Tuning a minibinder against a MazF family toxin

An arginine on a target loop, with three binder side chains resting against it, is the most distinctive residue of this site. The target is a MazF family toxin from a Lactobacillaceae toxin-antitoxin system, and the binder is a 79-residue helical design.

Target sequence: MKIENTDIVYAYVRFSDKSGGKSRPVLIFQMPGYPLIAYKITSRYDNKPDYLKRVFYEIKHWQEAGLRKKSWVDTAFKIDMNRLQIVSIFGQLHIEDVIGLRDFINQL

Starting binder: QITKTEALSKAYDRVEDILGMDDYAPPSRRRRKPTDAEKRRAGAAARRIVRDFFRSRGTDEADLAAEIEDATRRILASQ

That arginine is target Arg44, part of a basic surface covered by the binder's first helix and the following loop. All structures and binding changes here come from computational prediction, not measurement. Swaps are always in the binder, and each mutant is built on the template, meaning the best design so far.

1. The E6L, Y12F, M21R mutant is predicted to be a worse binder than the template. Leu6 only grazes target Ala76, while Phe12 keeps the tyrosine's packing against target Lys48, Pro49 and Leu52. Arg21 adds a backbone hydrogen bond with target Arg44, but binder Glu16 loses its bond to target Asn47. No single swap can be blamed.

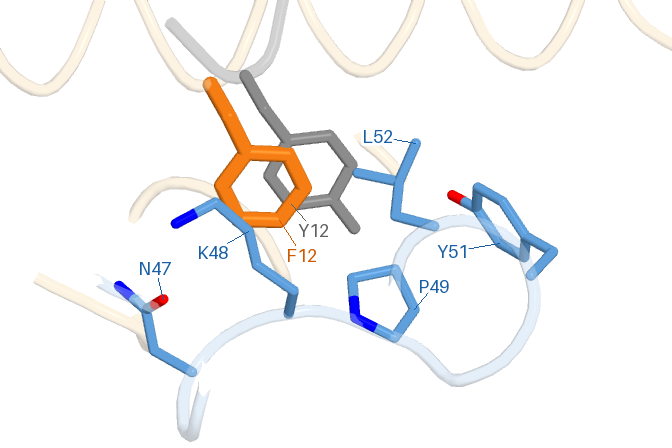
Y12F near target Lys48, Pro49 and Leu52, with the old side chain gray, the new one orange and target residues blue. Only one of the repeated predictions is pictured each time, with dashes for its possible hydrogen bonds; the description keeps to bonds found in a majority of the models.

2. Following M21R and F54L, the modelled complex is more stable. Arg21 rests on target Arg44 as methionine did and adds a backbone hydrogen bond; position 54 has no lasting target contact. Both swaps enter the template. Since the previous mutant shares M21R, its setback probably involves E6L or Y12F.

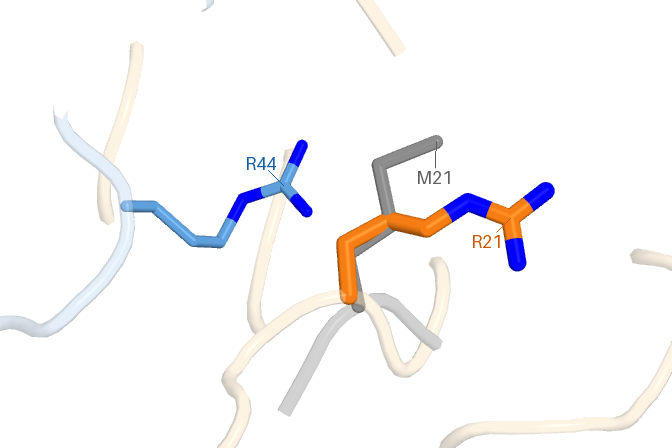
M21R beside target Arg44.

3. With R21Q and Y24N, the predicted grip loosens. Gln21 still touches and hydrogen bonds to target Arg44. Binder Tyr24 had covered target Pro25, Thr42, Ser43 and Lys69 and bonded to Ser71, whereas asparagine reaches only Pro25. Losing the broad ring is the likelier cause.

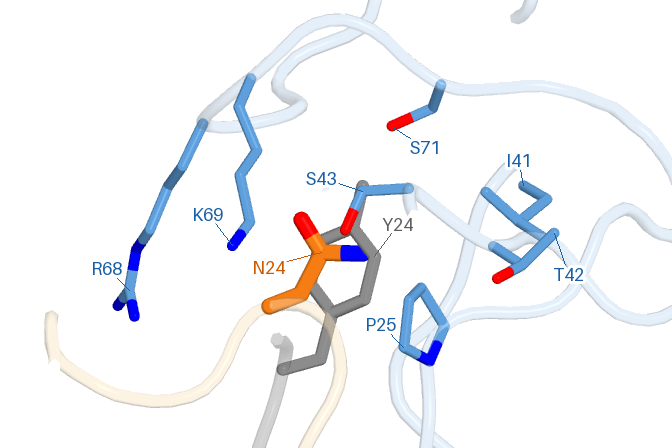
Y24N among target Pro25, Thr42, Lys69 and Ser71.

4. Applied to the template, S9F, E16K and D23E strongly disfavor predicted binding. No reliable pose emerges, so the new contacts are unknown. Previously, Ser9 bonded to target Asp74, Asp23 to target Ser43, and Glu16 formed salt bridges with target Arg44 and Lys48. A lysine facing those two positive charges is plausibly repelled.

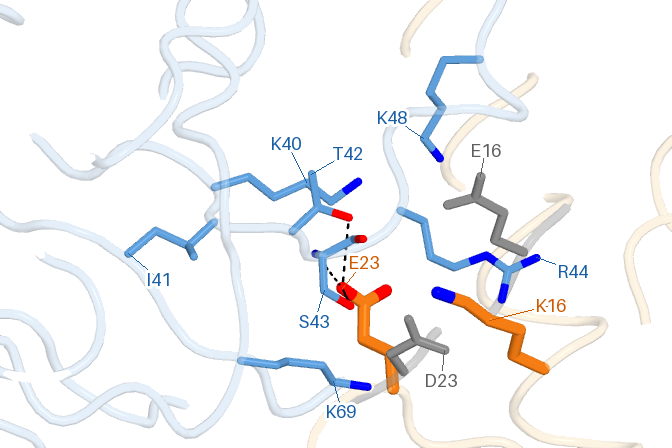
D23E and E16K with target Ser43, Arg44, Lys48 and Lys69.

5. The K10R, A45V, S78A mutant is expected to bind more tightly than the template. Arg10 keeps lysine's contact with target Phe77, despite approaching the like charge of target Arg83. Ala78 gains a backbone hydrogen bond with target Asn47, which serine only brushed, and Val45 stays off the interface. All three carry forward, with the credit unresolved.

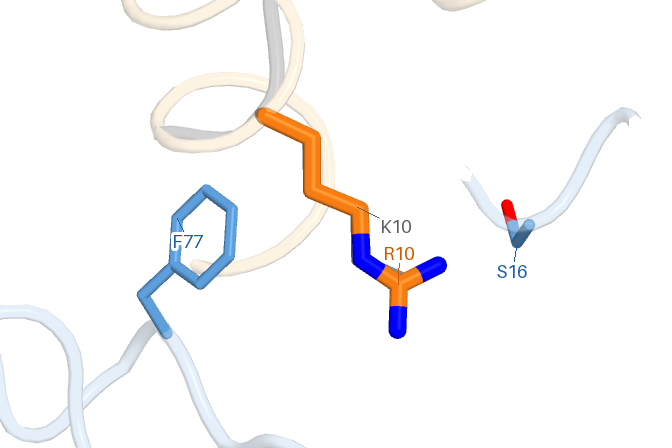
K10R near target Ser16 and Phe77.

6. The E6R, R21E mutant performs far worse than the template in the prediction. Arg6 nearly leaves target Ala76. Glu21 gains a salt bridge to target Arg44, but binder Glu16 loses its own, along with its bond to target Asn47. The two glutamates may compete, so a new charge pair need not be a net gain.

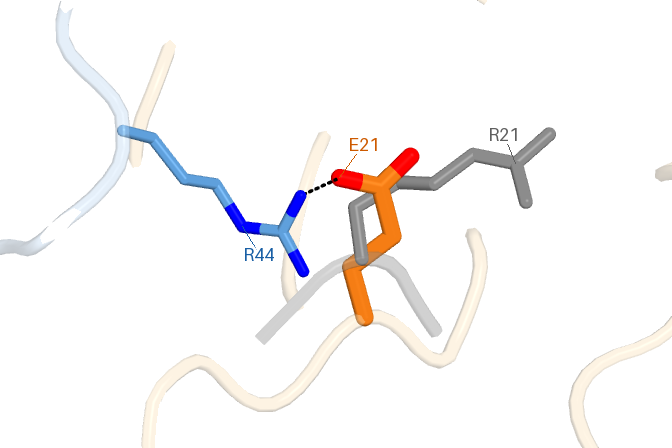
R21E beside target Arg44.

7. The R10L, E16Y mutant is computed to be a far worse binder. Leu10 still lies against target Phe77. Tyr16 leans on target Arg44 but gives up glutamate's salt bridges to target Arg44 and Lys48 and its bond to Asn47. Packing apparently cannot replace the negative charge here.

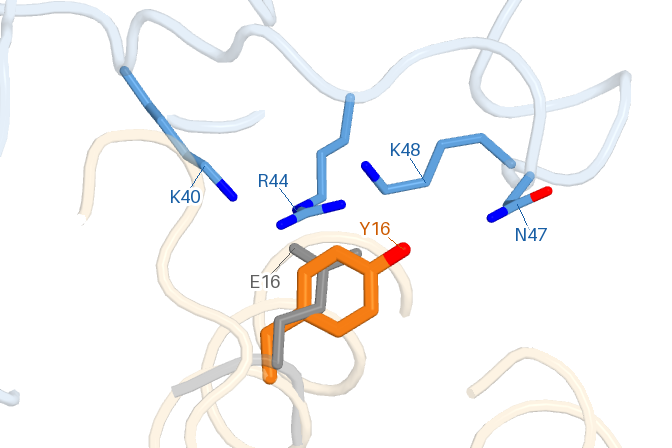
E16Y among target Lys40, Arg44, Asn47 and Lys48.

8. Following L8A, R14E and R21M, the modelled complex is much less stable. Ala8 and Met21 still touch target Tyr51 and Arg44, respectively. Binder Arg14 had paired with target Asp17; glutamate puts a like charge there, which probably outweighs its new hydrogen bonds to target Ser16. Binder Glu16 also loses its bridge to target Arg44.

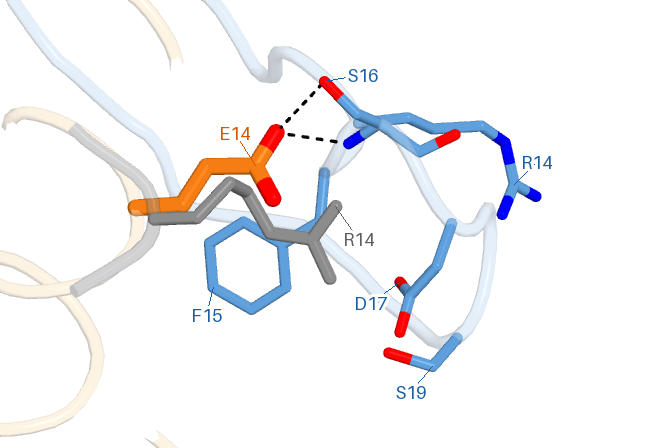
R14E near target Phe15, Ser16, Asp17 and Ser19.

9. With L8F, Y12E and A25F, the predicted grip loosens. Phe8 stays on target Tyr51, and Phe25 gains packing against target Arg68 and Phe90. Glu12 forms a salt bridge with target Lys48 but lacks the ring's contact with target Pro49, suggesting that this patch prefers a broad surface to a charge.

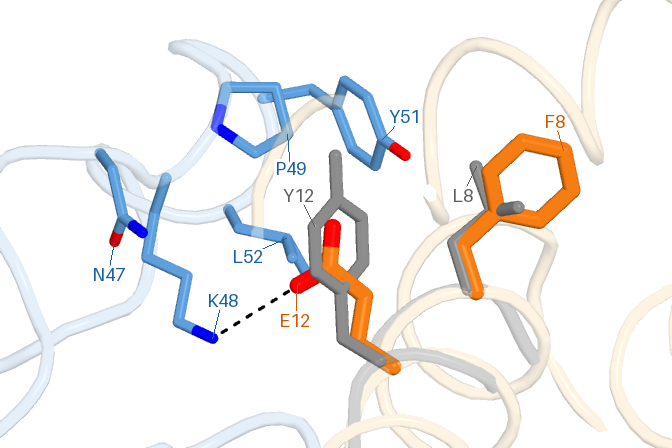
Y12E and L8F with target Lys48, Pro49, Tyr51 and Leu52.

10. Applied together, D13V, D23S and Y24N disfavor modelled binding. Val13 retains packing but forfeits aspartate's salt bridges to target Arg24 and Lys40. Ser23 holds target Ser43 while releasing Lys69, and Asn24 again reaches only target Pro25. Any of these losses could contribute.

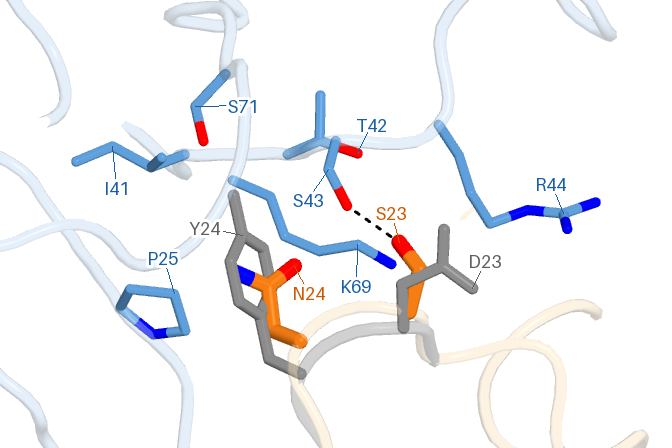
Y24N and D23S among target Pro25, Ser43, Lys69 and Ser71.

11. The Q1M, R10L, A25S mutant is expected to bind on par with the template, which stays unchanged. Leu10 preserves arginine's packing against target Phe77, while Met1 and Ser25 make little or no contact. Leucine thus seems tolerated, which points to E16Y as the problem in mutant 7.

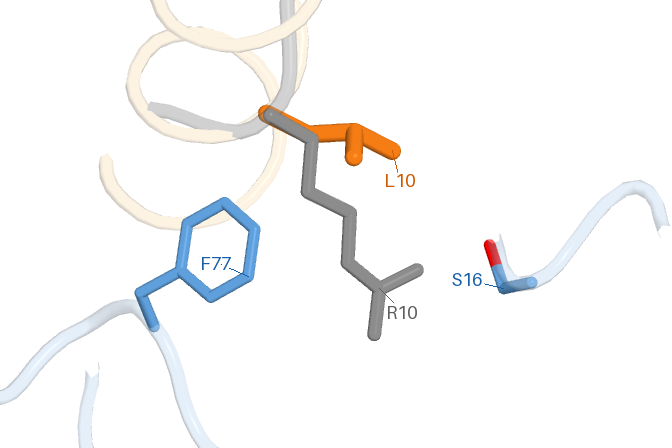
R10L near target Ser16 and Phe77.

12. The R10F, E16M, R48H mutant is predicted to perform far worse. Phe10 keeps contact with target Phe77. Met16, like tyrosine, touches target Arg44 without any of glutamate's polar links, and His48 abandons binder Arg48's salt bridge to target Asp17. Removing charge pairs at two sites probably explains the drop.

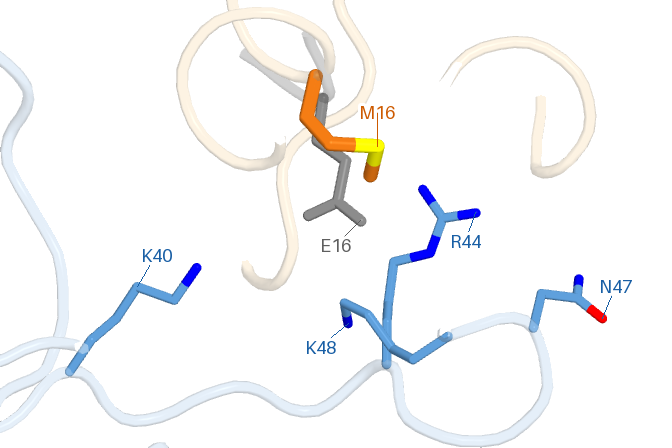
E16M among target Lys40, Arg44, Asn47 and Lys48.

13. The Y12N, R14Q, R30M mutant is computed to be a worse binder. Asn12 misses target Pro49, and Gln14 stays on target Phe15 but loses arginine's links to target Asp17 and Ser19. Met30 removes a positive charge near target Arg68 and Lys69, apparently too little to compensate.

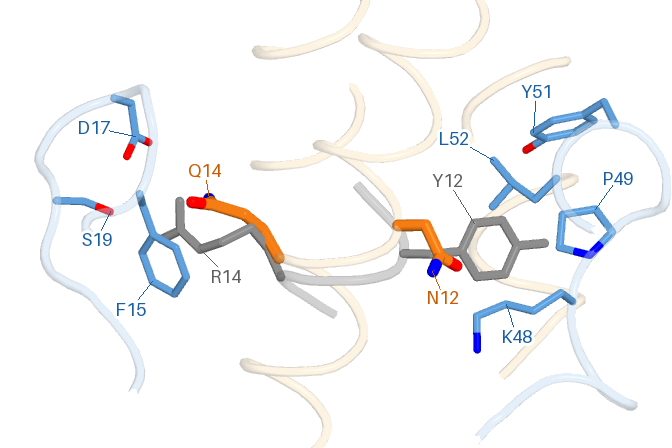
Y12N and R14Q with target Phe15, Asp17, Ser19, Lys48 and Pro49.

14. Following D17T, K33P and L64A, the modelled complex is more stable. Binder Thr17 touches target Lys22 without aspartate's salt bridge, and positions 33 and 64 remain off the interface. The contacts don't explain the gain, though proline might stiffen its loop. All three swaps join the template.

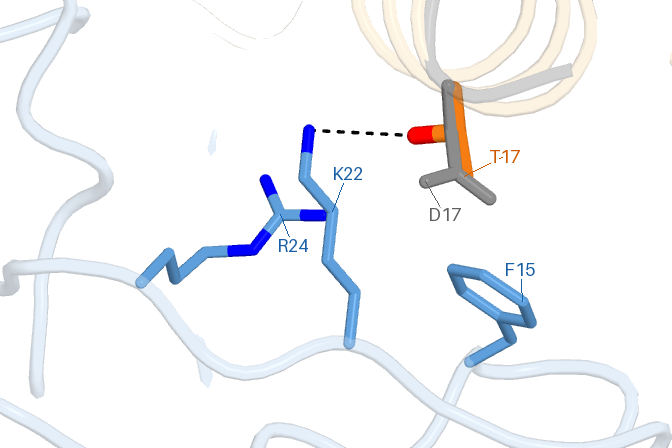
D17T near target Phe15, Lys22 and Arg24.

15. With R14V, D23W and A25E, the predicted grip loosens sharply. Binder Asp23 had hydrogen bonded to target Ser43 and the Arg44 backbone; tryptophan instead lies against target Leu67, Arg68, Lys69 and Phe90, and the binder shifts position. Val14 drops the links to target Asp17 and Ser19. Glu25's new salt bridge with target Lys22 seems a poor trade.

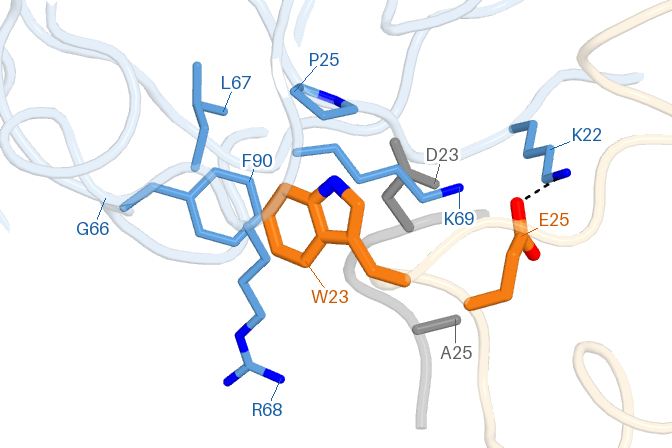
D23W and A25E near target Lys22, Leu67, Arg68 and Phe90, with the old binder laid onto the new pose.

16. Applied to the template, R10Q, D22Q and Y24Q disfavor predicted binding. Positions 10 and 22 have little direct contact before or after. Gln24 keeps a hydrogen bond to target Ser71 and adds bonds to target Arg68, yet leaves target Pro25, Ile41 and Thr42. Hydrogen bonds alone appear unable to replace the ring.

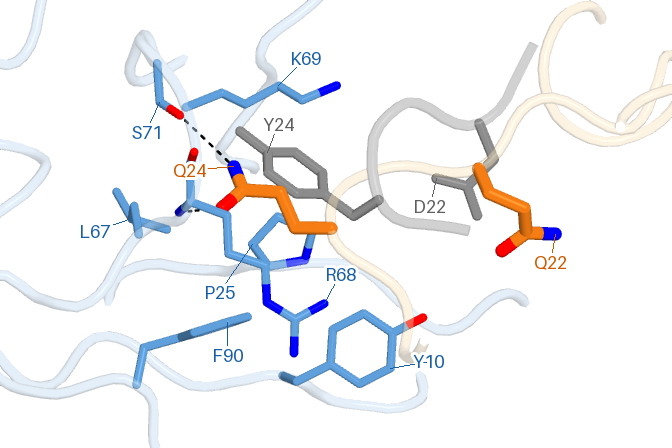
Y24Q and D22Q with target Pro25, Arg68, Lys69 and Ser71.

The best design is mutant 14, which carries K10R, D17T, M21R, K33P, A45V, F54L, L64A and S78A. Its interface is confidently modelled, and it is predicted to bind far better than the start.

Final binder: QITKTEALSRAYDRVETILGRDDYAPPSRRRRPPTDAEKRRAGAVARRIVRDFLRSRGTDEADAAAEIEDATRRILAAQ

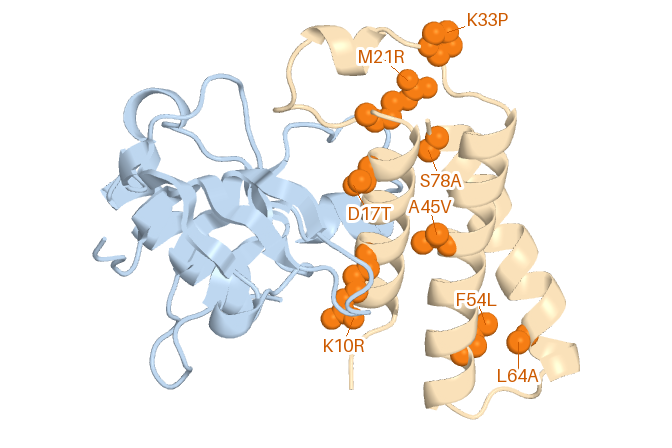
The final complex, with the target pale blue, the binder pale orange and side chains that differ from the start as orange spheres.

So what does this target want? The predictions favor keeping the original core contacts. On the binder's first helix, that means glutamate at 16 for target Arg44, Asn47 and Lys48, arginine at 14 for target Asp17, and tyrosine at 12 over target Pro49 and Leu52. In the loop, they favor a compact aspartate at 23 beside target Ser43 and a tyrosine at 24 spanning target Pro25 and Ser71. The salt bridges of binder Asp13 and Arg48 also look useful, on thinner evidence, while position 10 accepts arginine or leucine.

Because swaps always come in groups, these preferences are inferences, and the predicted gains all come from outside that core. Avoid neutralizing or reversing the charges at binder positions 14 and 16, removing the rings at 12 and 24, putting a bulky group at 23, or adding an acid at 21 that may compete for target Arg44.